Mutating a minibinder against YunG

The target is the bacterial protein YunG, with this sequence: MYTENDLLRALRKSWSIQSSSKWSIDNPAKGQCGVTALVVNDILGGKIYKTWLDEGWHFYNTFDGERKDFTQEQFSYNLEYQDVRSNREEAFQDTNDIQYSYLKSQVYESLRES

The starting design is a 66-residue minibinder: GLSEAELFALQARANEVYVETIDDGNYAALEEFVVRIEGADLLPEQRADFERFMRRVEAEYLAKRQ

All structures and outcomes here come from computer predictions, and none was measured in the laboratory.

Round 1. Three mutations went into the binder's first helix together, A14S, N15D and D23N, and the variant ranked lower than the starting design. In that design, Ala14 lay against the target's Ile25, Asn15 touched the target's Lys13 and hydrogen-bonded to the backbone of Trp15, and Asp23 formed a salt bridge with the target's Arg12. The variant could not be placed reliably on YunG, so its contacts were unknown. Serine put a hydroxyl beside a hydrophobic side chain, aspartate removed an amide that could donate hydrogen bonds, and asparagine at 23 gave up a charge. Any of these could have been costly, and the round did not separate them.

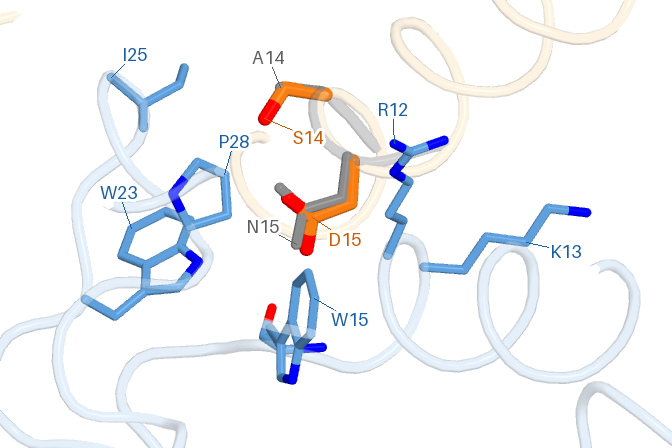
N15D and A14S, laid onto the earlier pose near the target's Lys13, Trp15, Trp23 and Ile25, with old side chains in gray, new ones in orange and target residues in blue. Throughout, dashed lines are the polar contacts of just the one model drawn; a bond that most other predictions lack is treated as absent in the text.

Round 2. With F53Y, in the third helix, predicted binding was weaker than for the incumbent, the best design so far and still the starting one. The binder's Phe53 had rested on the target's Ile25. Tyrosine kept the ring and added a hydroxyl, yet the model found no convincing arrangement of the complex. A hydroxyl is costly to bury without a partner, and these particular surroundings may not have offered one.

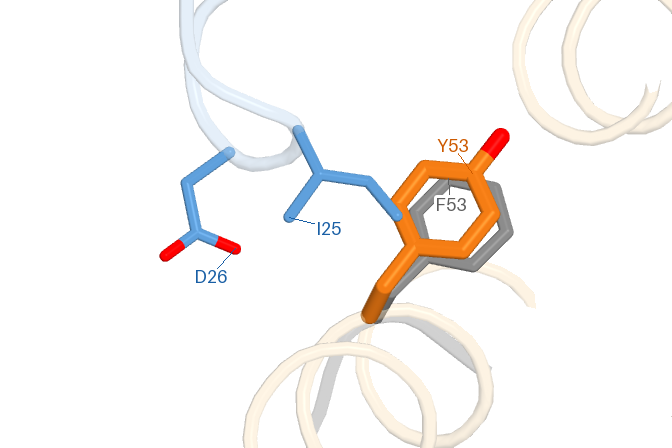
F53Y beside the target's Ile25 and Asp26.

Round 3. F53V, at the same position, also ranked lower. Valine is hydrophobic like phenylalanine, but it is much shorter, and its branch close to the backbone suits helices poorly. No dependable binding mode emerged. Hydrophobic character alone was apparently not enough, perhaps because the side chain needed the reach of a ring to cover the target's Ile25.

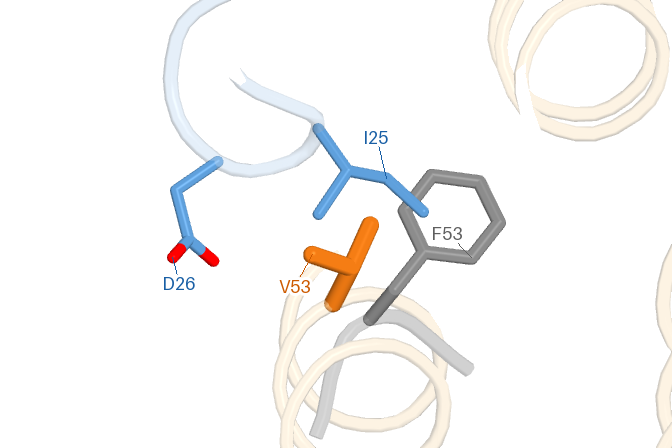
F53V, shown with the target's Ile25 and Asp26.

Round 4. The mutation D24W was predicted to destabilize the complex. Asp24, in the binder's first helix, had made a salt bridge with the target's Arg9. Tryptophan can stack against an arginine, but it is bulky and has no negative charge to offer. The variant's placement was too uncertain to show any such stacking, and the loss of the charge pair was a plausible cause of the decline.

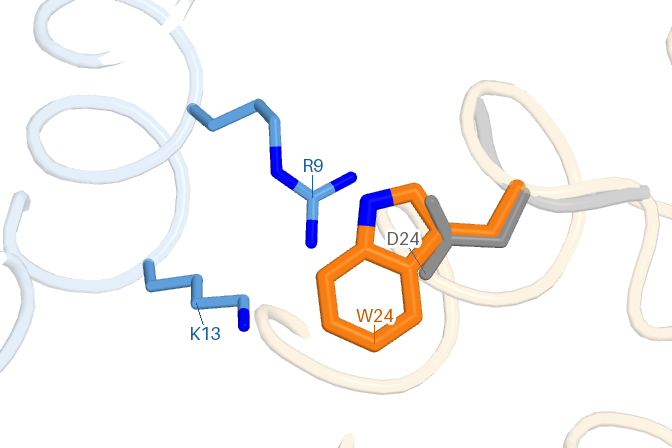
D24W, superimposed on the earlier pose near the target's Arg9 and Lys13.

Round 5. Predicted affinity was lower with D24N as well, and again the binder had no trustworthy position on the target. This was the more informative substitution, because asparagine is nearly the size and shape of aspartate but is neutral. Together with the tryptophan result, it suggested that what mattered opposite the target's Arg9 was the negative charge itself.

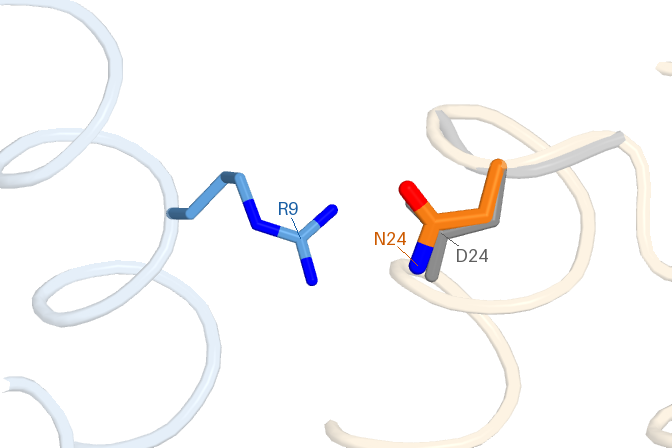
D24N, superimposed on the earlier pose beside the target's Arg9.

Round 6. F50E, in the third helix, ranked below the incumbent. The binder's Phe50 had pressed against the target's Ile25, alongside Ala14 and Phe53. Glutamate replaced a nonpolar ring with a carboxylate, which prefers water and gains little from an isoleucine. The model could not settle on a complex, consistent with a charge being unwelcome in this hydrophobic cluster.

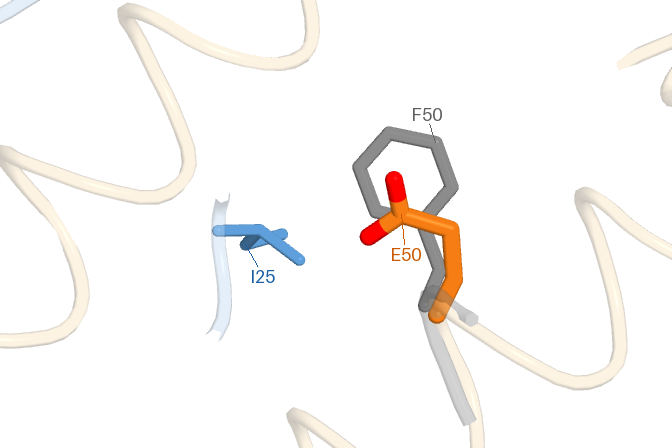
F50E, laid onto the earlier pose next to the target's Ile25.

Round 7. F53Q gave weaker predicted binding. Glutamine is longer than valine and sits comfortably in a helix, but it is flexible and ends in a polar amide. It offered no flat face like the one the binder's Phe53 had presented to the target's Ile25, which may be why the docking became uncertain.

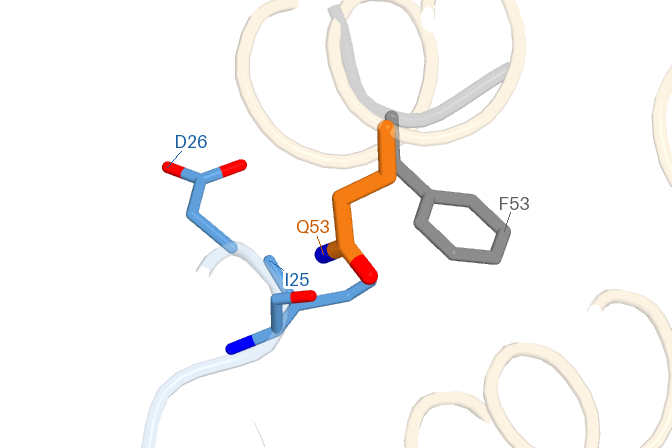
F53Q, laid onto the earlier pose with the target's Ile25 and Asp26.

Round 8. The variant carrying R56N ranked lower. Arg56, in the binder's third helix, had hydrogen-bonded to the backbone of the target's Ile25 and leaned on its Asp26. Asparagine can donate hydrogen bonds too, but it is far shorter and uncharged. The predicted structure was unreliable, so the likely explanation, that asparagine could not reach this acidic spot on the target's loop, remained an inference.

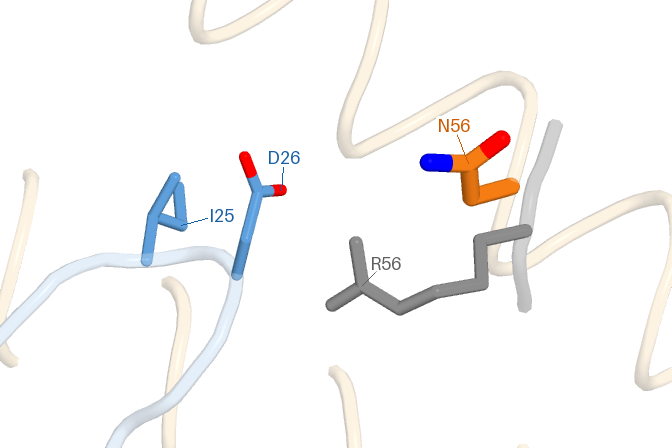
R56N near the target's Ile25 and Asp26.

Round 9. A12M, in the first helix, ranked higher than the starting design. The binder's Ala12 had made no consistent contact with YunG, whereas methionine reached across to the target's Ser14. A long, flexible, nonpolar side chain can adapt to an uneven surface, and methionine is also well suited to a helix. The gain probably came from extending the interface at a position where alanine fell short. This variant became the incumbent.

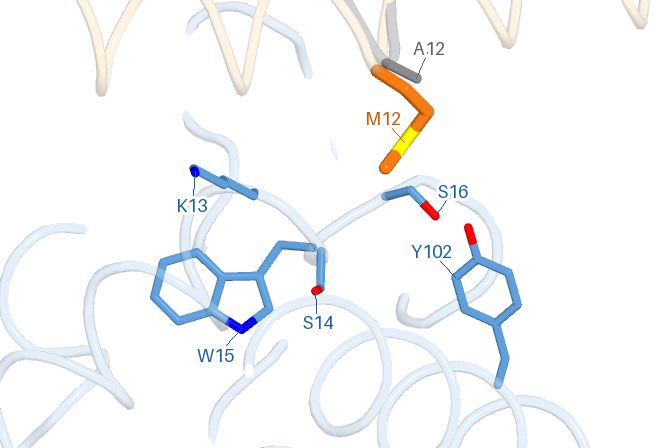
A12M among the target's Lys13, Ser14, Trp15, Ser16 and Tyr102.

Round 10. With T21A added, predicted affinity was much lower, and the complex no longer had a well-defined arrangement. Thr21, in the binder's first helix, had not been in regular contact with the target, and alanine is normally comfortable in a helix. The contacts did not explain this result, and the mutation was left out.

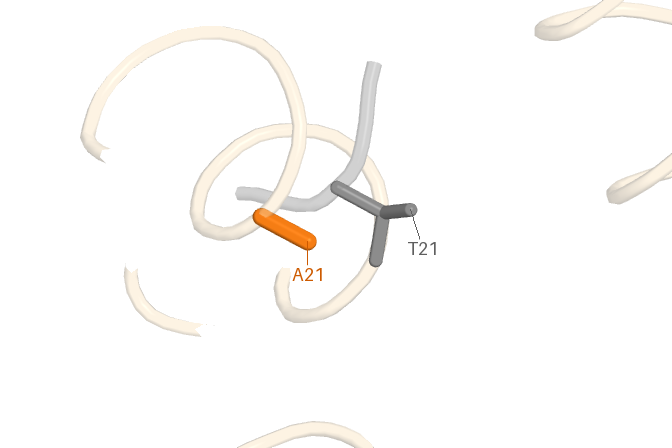
T21A, laid onto the earlier pose, with no target residue close enough to be drawn.

Round 11. V35E, in the second helix, left predicted binding essentially unchanged. Neither the binder's valine nor the glutamate that replaced it engaged YunG in any lasting way. A position away from the interface can often take a charge with little consequence, as this one seemed to. The incumbent kept Val35.

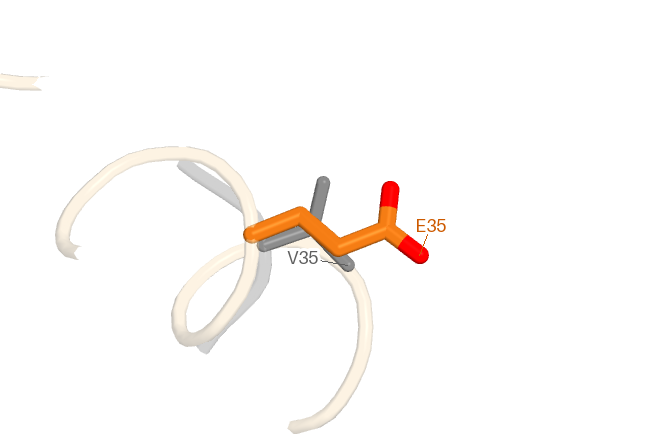
V35E, with no target residue near enough to appear.

Round 12. The combination of A14G, F53Y and R65Q ranked lower than the incumbent. The binder's Gly14 only grazed the target's Ile25, Tyr53 lay on it as phenylalanine had, and position 65 stayed clear of YunG before and after. Elsewhere, the binder's Tyr18 came against the target's Arg12, its Arg52 settled on the target's Asp26, and its Arg56 moved its hydrogen bond from the backbone of Ile25 to that of Asp26. The new contacts did not translate into a better result, and this round alone could not show which mutation was responsible.

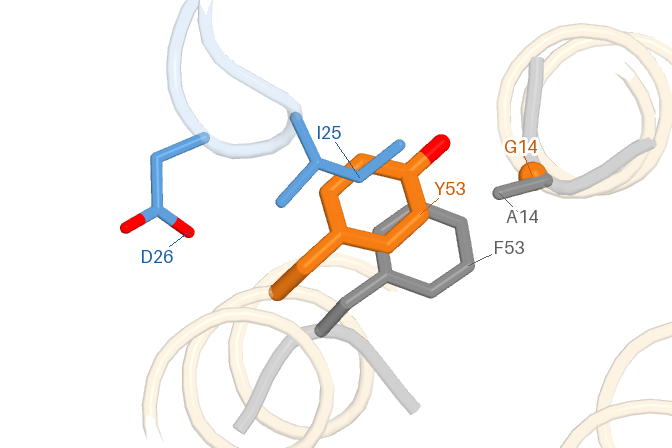
F53Y and A14G, with the target's Ile25 and Asp26.

Round 13. A14G on its own was predicted to stabilize the complex. Without the methyl group, binder position 14 again made only a glancing contact with the target's Ile25, and the binder's Tyr18 again met the target's Arg12. Met12 of the binder left the target's Ser14, and Arg56 lost its hydrogen bond to the backbone of Ile25. Glycine usually costs a helix some stability, but here the extra room may have let the binder settle differently against the loop. The result also implied that the decline in round 12 involved F53Y, R65Q or both. The new incumbent carried A12M and A14G.

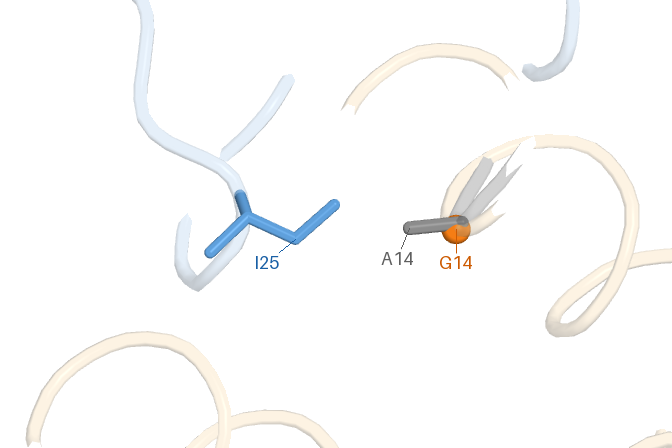
A14G beside the target's Ile25.

Round 14. Predicted binding was far weaker after F50A. The binder's Phe50 had been in firm contact with the target's Ile25, which alanine scarcely reached. Another binder residue, Phe33, came into contact with the isoleucine but did not make up the difference. A smaller side chain had been useful at position 14, whereas at position 50 the large nonpolar surface appeared to be needed.

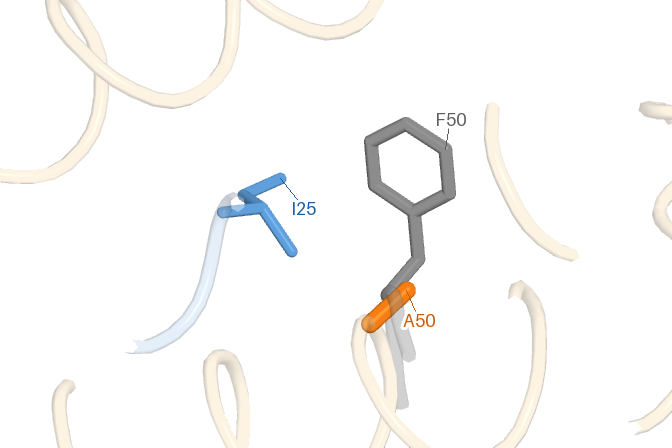
F50A next to the target's Ile25.

Round 15. F50Y ranked far below the incumbent. The tyrosine ring still sat against the target's Ile25, but over in the first helix the binder's Phe8 lost touch with the target's Ile17. The added hydroxyl may have been hard to accommodate and shifted the binder. With glutamate, alanine and tyrosine all faring worse, position 50 seemed to call for a side chain that was both large and entirely nonpolar.

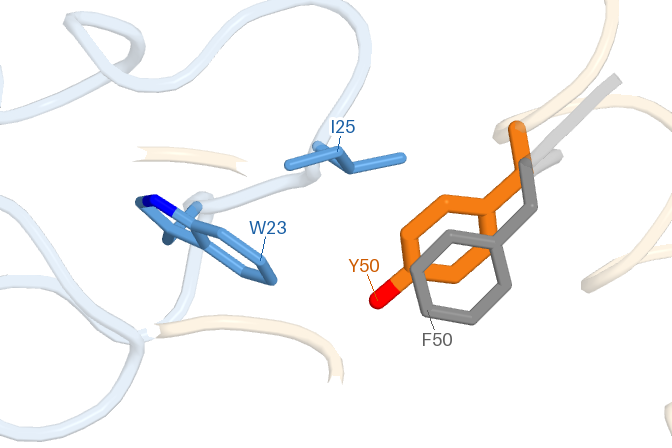
F50Y with the target's Trp23 and Ile25.

Round 16. The mutation F8I made predicted affinity much lower. The binder's Phe8 had spanned the target's Ser16, Ile17 and Gln18, while isoleucine met only Ile17. Farther along the first helix, Tyr18 also came away from the target's Arg12. A broad ring can lie across a stretch of loop that a compact, branched side chain cannot cover, and losing that coverage probably loosened the seating of the helix.

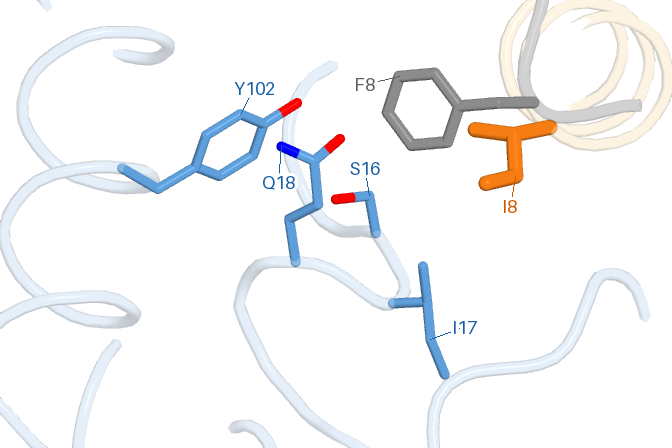
F8I near the target's Ser16, Ile17, Gln18 and Tyr102.

Round 17. R56Y was predicted to destabilize the complex severely. In the incumbent, the binder's Arg56 formed a salt bridge with the target's Asp26. Tyrosine has considerable length but is rigid and neutral, and the variant could not be docked with any certainty. Since asparagine had also ranked lower here, the position appeared to depend on arginine's combination of reach, positive charge and hydrogen-bond donors.

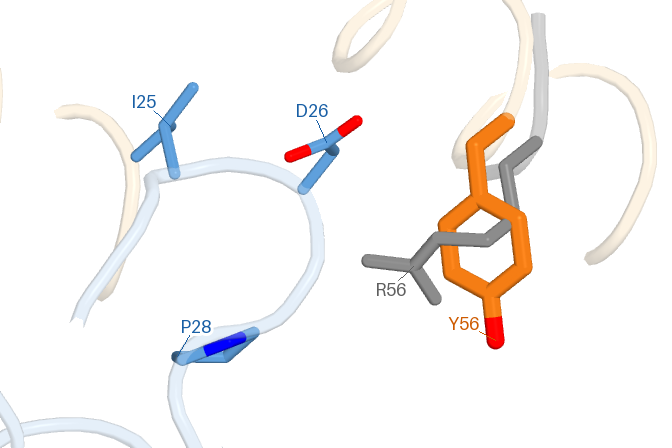
R56Y, shown with the target's Ile25, Asp26 and Pro28.

Round 18. With M12K, the design ranked much lower. The binder's Met12, which by then rested on the target's Ser16, gave way to a lysine that hydrogen-bonded to the backbone of the target's Lys13. The binder's Val19 also gained a contact with the target's Arg12. Even so, the mutation traded nonpolar packing for a positive charge near a part of YunG already rich in arginine and lysine. Repulsion and the cost of shedding water may have outweighed the hydrogen bond.

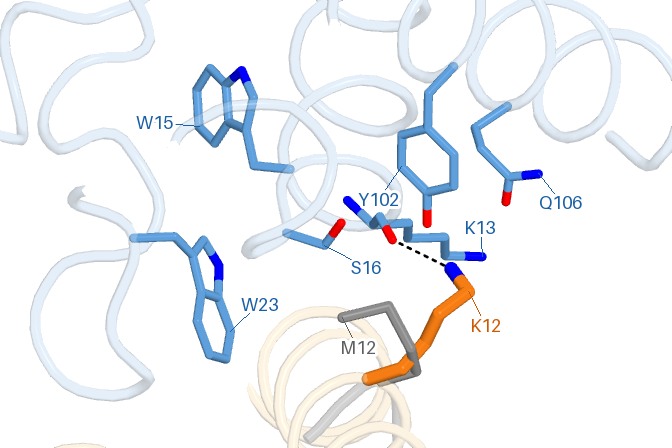
M12K among the target's Lys13, Trp15, Ser16 and Trp23.

Round 19. T21A, F53Y and M54E were introduced together, and predicted binding was stronger. The binder's Tyr53 lay against both Ile25 and Asp26 of the target, where phenylalanine had touched only Ile25, while Arg56 lost its salt bridge to Asp26. Binder positions 21 and 54 had no persistent target contact before or after. T21A and F53Y had each ranked lower alone in earlier designs, and M54E was never tried alone, so no single mutation could take the credit. Their effects seemed to depend on the surrounding sequence, in a way the contacts did not fully explain. All three were kept.

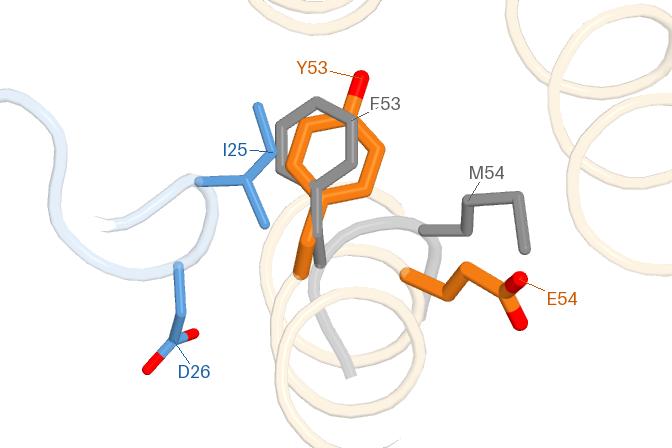
F53Y and M54E, with the target's Ile25 and Asp26.

The best design overall came from round 19 and carried A12M, A14G, T21A, F53Y and M54E. It ranked far higher than the starting design, and its interface was predicted with confidence.

Its sequence was: GLSEAELFALQMRGNEVYVEAIDDGNYAALEEFVVRIEGADLLPEQRADFERYERRVEAEYLAKRQ

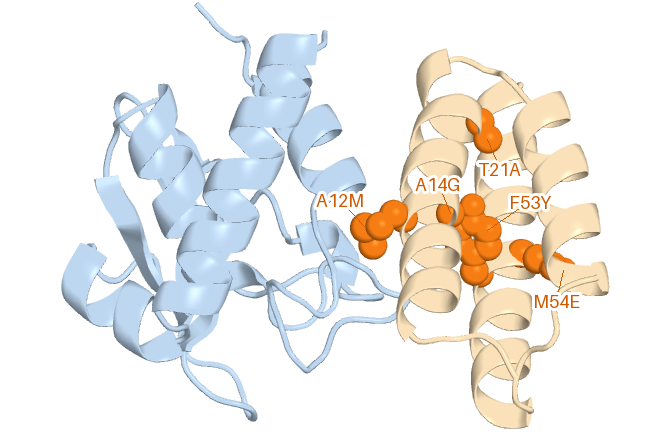
The whole final complex, with the target in pale blue, the binder in pale orange and the side chains that differ from the start as orange spheres.

Taken together, the predictions favored a binder that met YunG with its first and third helices. Along the first, they favored a broad aromatic ring at position 8 to cover the target's Ser16 to Gln18, and a long, uncharged methionine at 12, which ended up against the target's Ser16 and Trp23. The binder's Gln11 also touched Trp23, and its Asn15 hydrogen-bonded to the backbone of Trp15. Farther on, the binder's Tyr18 and Val19 lay against the basic patch made by the target's Arg9, Arg12 and Lys13, and its Asp23 and Asp24 supplied the opposing charge. The evidence for keeping an acid was clearest at 24, since 23 was changed only alongside other positions.

Around the target's Ile25, the predictions favored phenylalanine at binder position 50, an aromatic ring at 53 and the room left by glycine at 14. Tyrosine at 53 was part of a gain only in the company of T21A and M54E. The target's Asp26 was best served by arginines, with the binder's Arg52 forming a salt bridge and Arg56 bonding to the backbone. The changes to avoid, by these predictions, were shrinking the rings at 8, 50 or 53, making position 50 polar, neutralizing Asp24, replacing Arg56 with a neutral residue and placing a positive charge at 12.